# Side-chain requirements at a minibinder–oxidoreductase interface

An isoleucine on a β-strand of the target lay where a strand and a helix of the starting binder converged. The target was a short chain dehydrogenase/reductase family oxidoreductase from *Enterococcus cecorum*, and the design was a 70-residue minibinder.

Target sequence: MEKKVLVVTGASKGIGLQIVLAGLKAGYQVVATSRNKEHLTQEVQTQLPEFQSNFYAVNMPFDEEGIRQGIAKIIEKFGRIDYLVNNAGYALLGAIEEFSLSEVRTNFDVNFFGLFQVIQEVLPIMRKQQFGRIINMASISGSVTGPTQGVYSATKAAVIMLSEALNEEVRPFNIQYSSHCDLSRWRKDRLFGPNLDEASGQTN

Starting binder sequence: MSSSLDVEIERYDIDDGMTIFNINAIIYDEDDEDAILELVADVFMALKGIDPSDASEDEIDDPVDSISSS

Nothing was measured experimentally; all structures and binding effects were computational predictions. The binder's second strand paired with the target backbone from G132 to A138, while its first strand and first helix covered the neighbouring surfaces.

## The end of the first helix and the strand turn

The first mutant carried L to Q at position 47, where the leucine had rested against target L6, Y83 and I135 and made a backbone hydrogen bond to R133. Predicted binding after this substitution was greatly reduced, and the starting design was kept. The complex could not be modelled reliably, plausibly because a polar amide suited this hydrophobic patch poorly.

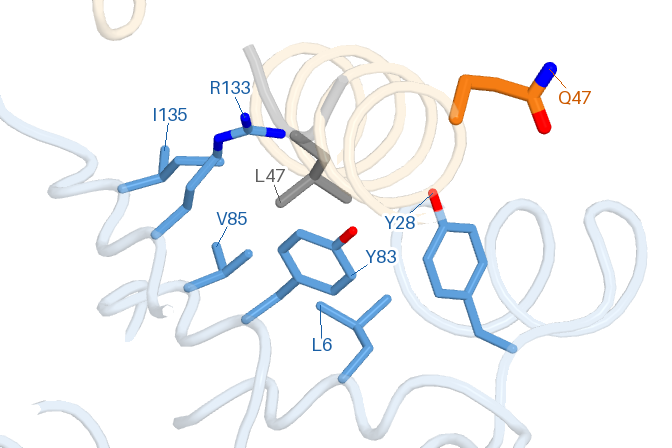
L to Q at position 47, overlaid on the earlier pose, with the old side chain gray, the new one orange and target residues including L6, Y83 and I135 blue. Each close-up shows one of several predicted models, with close polar atoms joined by dashes; some don't hold up in repeat predictions, and the text doesn't count them.

G to N at position 17 was combined with S to N at position 70. The glycine, in the turn between the strands, had paired with the backbone of target G132; the serine had no stable partner. This mutant was predicted to outperform the starting design and replaced it. In a shifted pose, binder N17 kept the backbone bond and also lay against target F131. That contact may have helped, although neither substitution was tested alone.

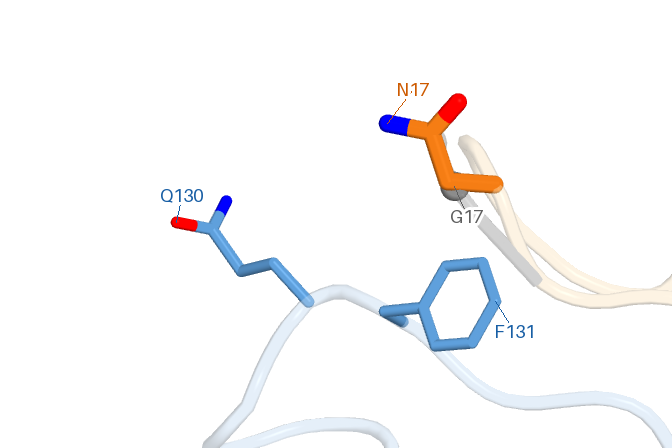
G to N at position 17, beside target Q130 and F131.

Next came D to Y at position 16, which had grazed target Q130, and T to W at position 19, whose backbone paired with target G132 and I134. Computed binding was far weaker than that of the best design so far, and both were discarded. The tyrosine found no steady partner, while the tryptophan kept the pairing and leaned on target R133. The pose shifted, suggesting that the added bulk was awkward to accommodate.

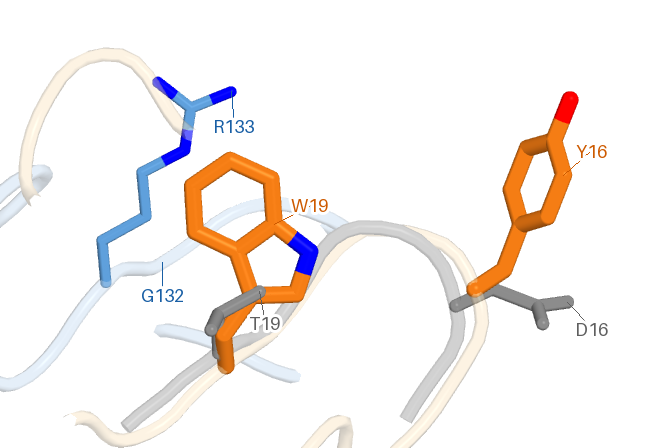
T to W at position 19 and D to Y at position 16, with target G132 and R133.

E to F at position 38 and I to E at position 67 altered helical residues without persistent target contacts. Predicted binding was essentially unchanged, and neither was retained. Although the pose moved, neither new side chain engaged the target.

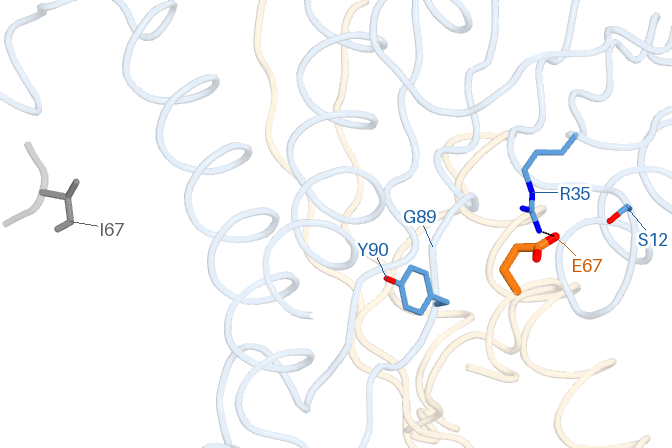
I to E at position 67, with the old binder overlaid on the new pose near target S12, R35 and Y90.

D to G at position 15 removed a first-strand side chain that had formed a salt bridge with target R127. The mutant was computed to outperform the best design so far and was adopted. The glycine only brushed target V170, but the pose shifted: binder D16 took over the salt bridge, and binder N17 bonded to the backbone of target Q130. Glycine's flexibility may have let the turn settle more favourably.

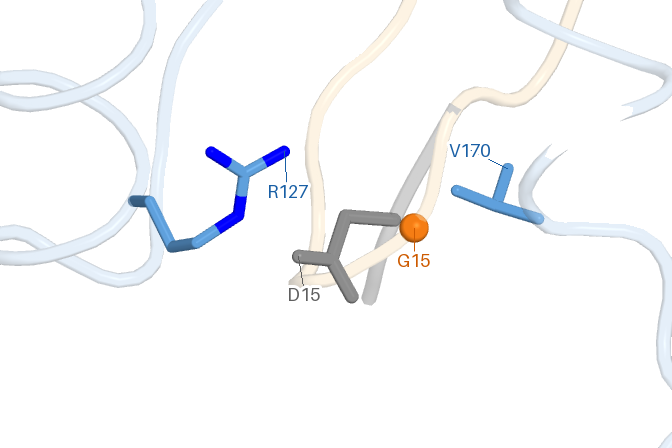
D to G at position 15, with target R127 and V170.

## The paired strand and the helix beside it

I to V at position 27 and I to V at position 67 shortened residues that had no lasting hold on the target. Modelled binding was on par with the best design so far, which was kept. Neither valine made steady contact, and a new backbone bond between binder A25 and target A138 brought no evident benefit.

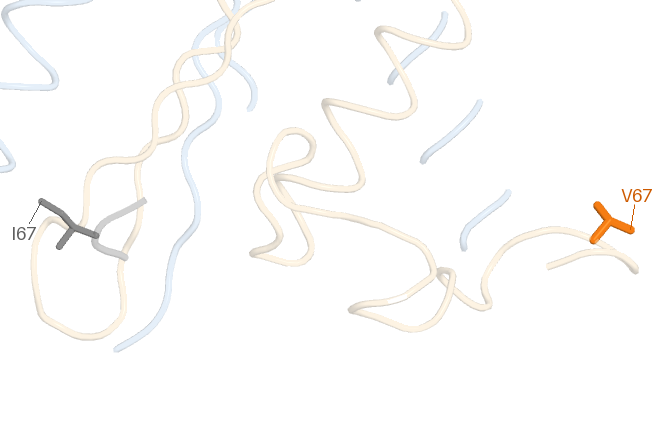
I to V at position 67, with the old binder overlaid on the new pose and no target residue close enough to draw.

F to A at position 21 removed a ring that had covered target I135, while L to Y at position 37 changed a noncontacting helical residue. Predicted binding stayed about the same, and the pair was not adopted. The alanine lost the packing but preserved the backbone bonds to target I134 and N136; the tyrosine remained unengaged. The backbone may have mattered more than the ring, although new contacts in the shifted pose could have compensated.

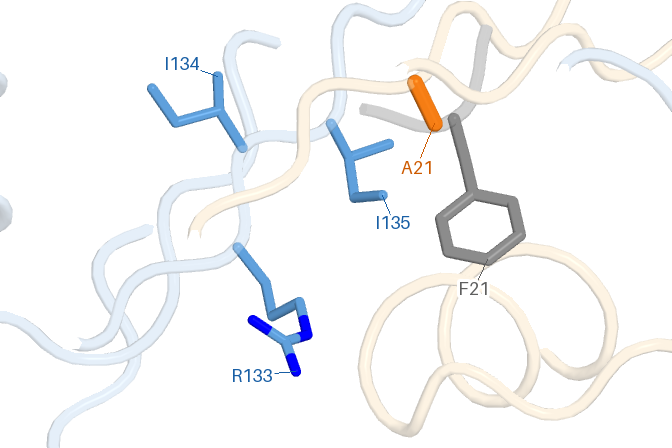
F to A at position 21, opposite target R133, I134 and I135.

L to I at position 39, which had touched target I15 and M137, accompanied V to T at position 64, outside the interface. The binder was predicted to perform like the best design so far, and neither was kept. The isoleucine retained only target I15, suggesting some latitude in hydrophobic shape here.

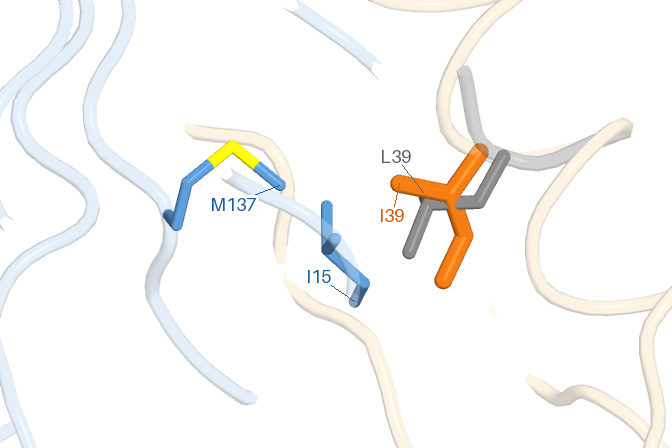
L to I at position 39, with target I15 and M137.

E to Q at position 10 neutralised a first-strand residue that had just reached target I160. Computed binding matched that of the best design so far, so the glutamate stayed. The glutamine skimmed target S143 and I160, perhaps too lightly to matter in this background.

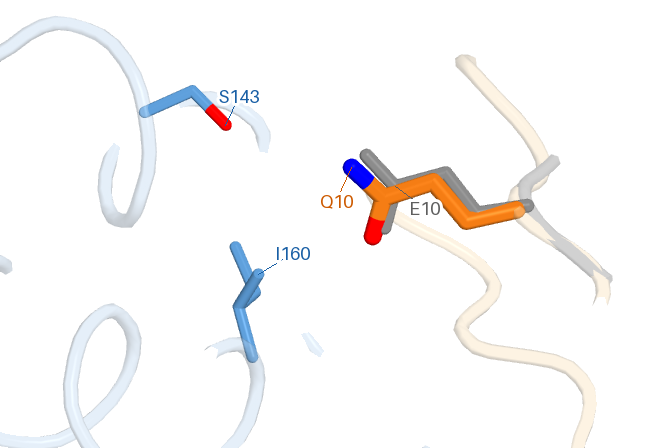
E to Q at position 10, near target S143 and I160.

A to P at position 25 was paired with F to M at position 44. The alanine's backbone had bonded to target S139, and the phenylalanine had nestled among target L6, I19, A22, G23 and Y28. Predicted binding improved, and both were carried forward. The proline kept its bond and added a backbone bond with target I140, whereas the methionine held only target A22. Proline may have usefully stiffened the strand, or methionine eased crowding; their contributions were not separated.

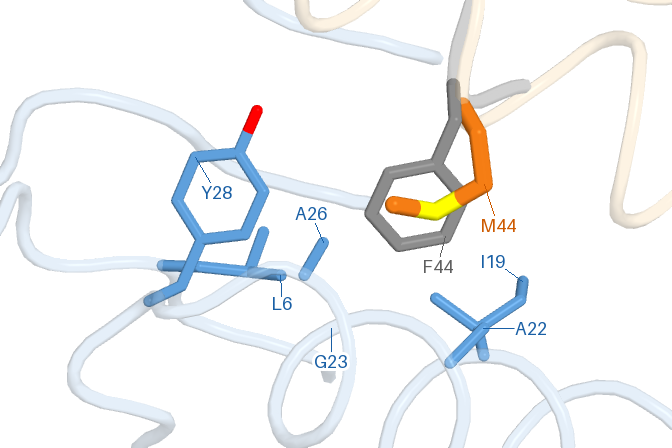
F to M at position 44, among target L6, I19, A22 and Y28.

N to I at position 17 and F to G at position 21 changed residues paired with the target backbone, the former at G132 and the latter at I134 and N136. The mutant was predicted to fall far short of the best design so far and was dropped. No dependable pose emerged. Since alanine had been tolerated at position 21, losing the ring seemed an insufficient explanation; glycine may have loosened the strand, or β-branched isoleucine strained the turn.

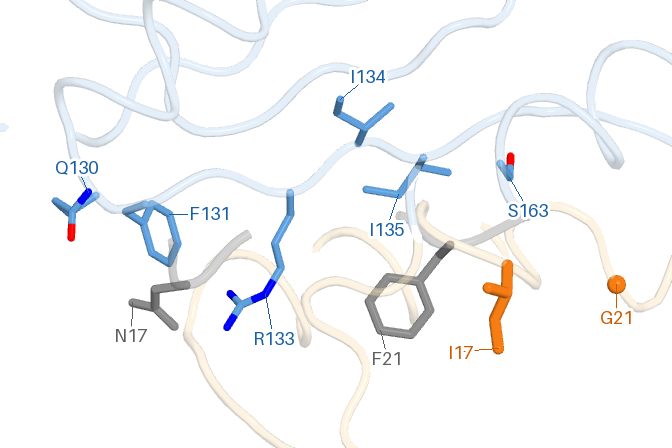
N to I at position 17 and F to G at position 21, overlaid on the earlier pose near target F131, I134 and I135.

## The second helix and the flanks of the paired strand

P to A at position 63 and S to T at position 66 altered second-helix residues lacking steady target contacts. Modelled binding was stronger than that of the best design so far, and both were retained. Binder T66 now rested on target K25 and A26, and the backbone of binder I67 bonded to that lysine. Threonine's methyl group may have supplied packing, while removing proline may have regularised the helix.

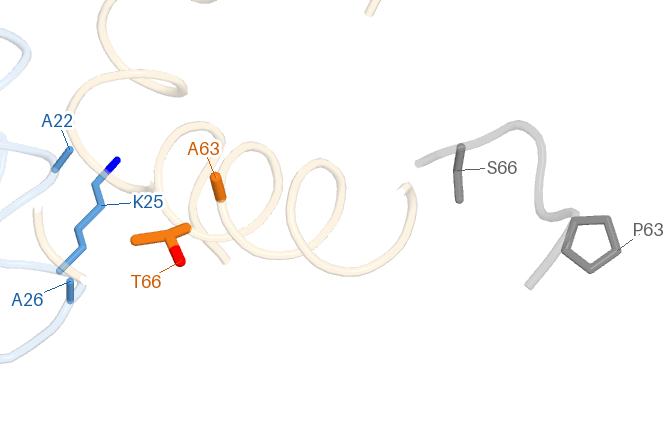
S to T at position 66 and P to A at position 63, with the old binder overlaid on the new pose near target A22, K25 and A26.

N to W at position 17 enlarged the turn residue bonded to target G132. Predicted binding was reduced, and the asparagine stayed. The tryptophan spread across target M126, R127, Q130 and F131, but binder D16 lost its salt bridge, and binder D13 and I14 lost backbone bonds. The added packing apparently did not repay these polar losses.

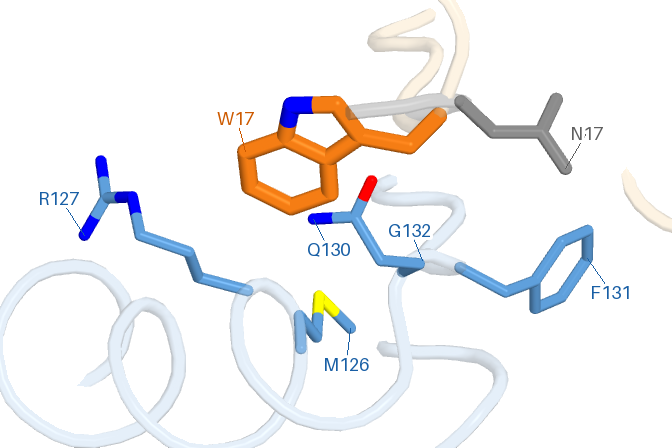
N to W at position 17, with target M126, R127, Q130 and F131.

R to K at position 11, a noncontacting site, accompanied N to F at position 24, where the asparagine had bonded to target S139 and touched I140. The binder was expected to perform like the best design so far, which remained in place. The ring reached target M137, A138, K156 and I160, seemingly an even exchange for the asparagine's contacts.

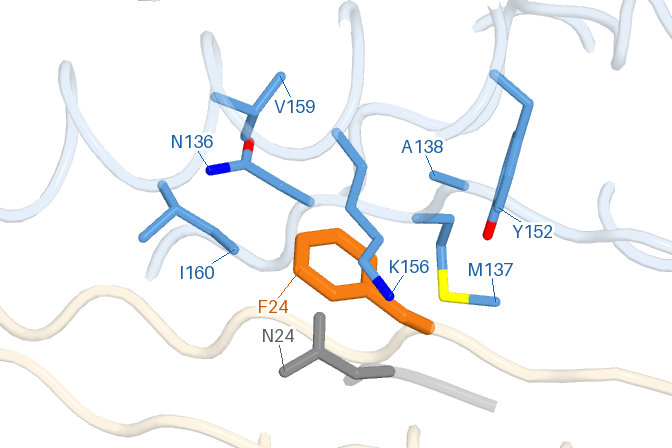
N to F at position 24, among target M137, A138, K156 and I160.

E to Q at position 10 recurred in the updated design, where the glutamate lightly touched target S143 and I160. Computed binding was stronger than that of the best design so far, and the glutamine was adopted. It merely grazed target I160; elsewhere, binder L39 gained contact with target M137 while binder N22 and N24 lost hydrogen bonds. These contacts did not explain why the outcome differed from before.

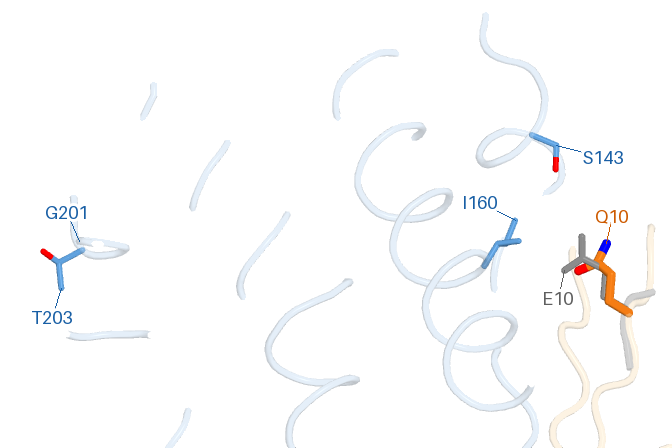
E to Q at position 10, with target S143, I160, G201 and T203.

N to D at position 24 placed a charge where the asparagine had lain against target A138 and S139. Predicted binding fell sharply, and the substitution was rejected. The aspartate formed a salt bridge with target K156, but the bridge between binder D16 and target R127 disappeared. Because neutral asparagine and phenylalanine were both accommodated, stripping water from the carboxylate may have cost more than the ion pair returned.

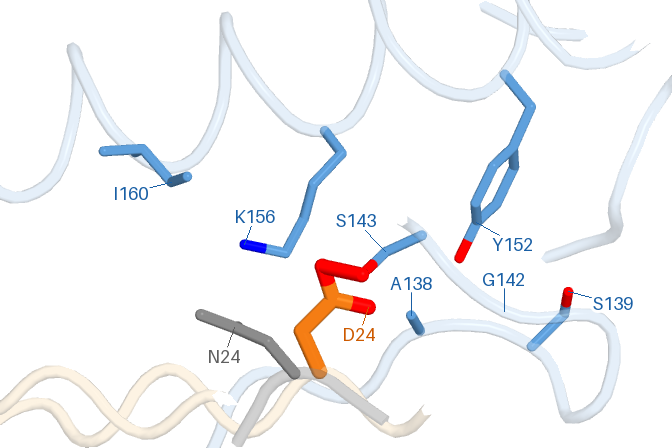
N to D at position 24, with target A138, S139 and K156.

## The hydrophobic helix face and the strand's far end

I to T at position 36 and L to N at position 47 made the first helix more polar. The isoleucine had contacted target I15, and the leucine target L6, Y28, Y83 and I135. The mutant was predicted to underperform the best design so far by a wide margin and was discarded. The pose shifted, and neither new residue held the target. Together with the earlier glutamine, this suggested that position 47 needed a hydrophobic side chain, though the threonine may have contributed.

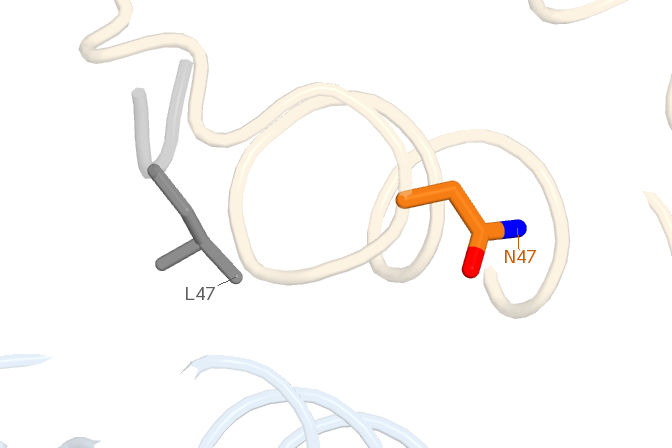
L to N at position 47, with the old binder overlaid on the new pose and no target residue within drawing range.

I to L at position 26 and I to G at position 27 changed residues that had respectively packed against target I140 and brushed target I15. Modelled binding was weaker than that of the best design so far, and neither was kept. The leucine maintained its contact and the glycine made none, while binder P25, I36 and L39 lost interactions. Replacing β-branched residues may have destabilised the strand, consistent with the earlier tolerance of valine at position 27.

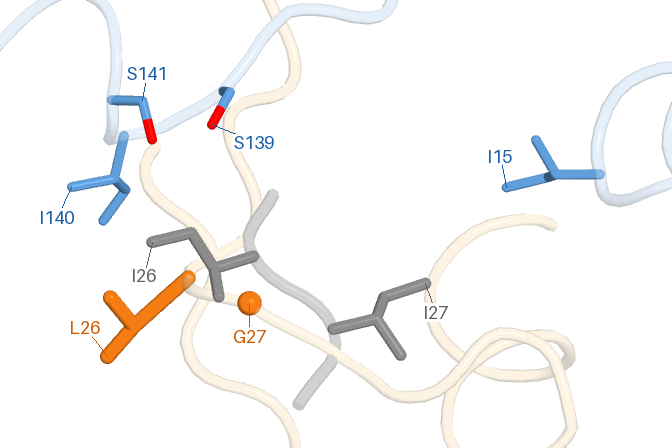
I to L at position 26 and I to G at position 27, with target I15, S139, I140 and S141.

## The interface as a whole

The best design overall was predicted to bind far better than the start, with a confidently modelled interface. Its substituted residues were Q10, G15, N17, P25, M44, A63, T66 and N70.

Final binder sequence: MSSSLDVEIQRYDIGDNMTIFNINPIIYDEDDEDAILELVADVMMALKGIDPSDASEDEIDDAVDTISSN

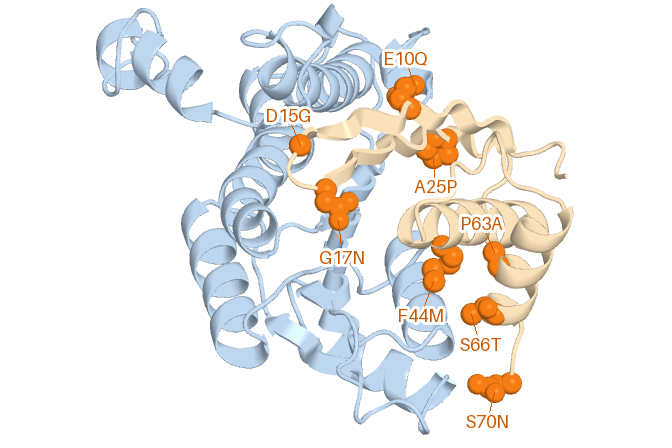
The final complex, with the target pale blue, the binder pale orange and side chains differing from the start as orange spheres.

The predictions favoured a binder whose positions 19, 21, 23 and 25 paired with the target backbone from G132 to I140, supported by hydrophobic side chains at 18, 20, 23 and 26. They also favoured a nonpolar helix face at binder positions 36, 39, 40, 43, 44 and especially 47, where leucine met target L6, Y28, Y83 and I135. The preferred turn carried G15, N17 and an acidic D16 facing target R127. Position 24 was best left uncharged, glutamine at 10 helped only in the later background, and threonine at 66, introduced with alanine at 63, extended the interface to target K25 and A26. The predictions argued against polar residues at 47, aspartate at 24 and tryptophan at 17. Less certainly, because these came in pairs, they also disfavoured large aromatics at 16 and 19 and glycine within the second strand.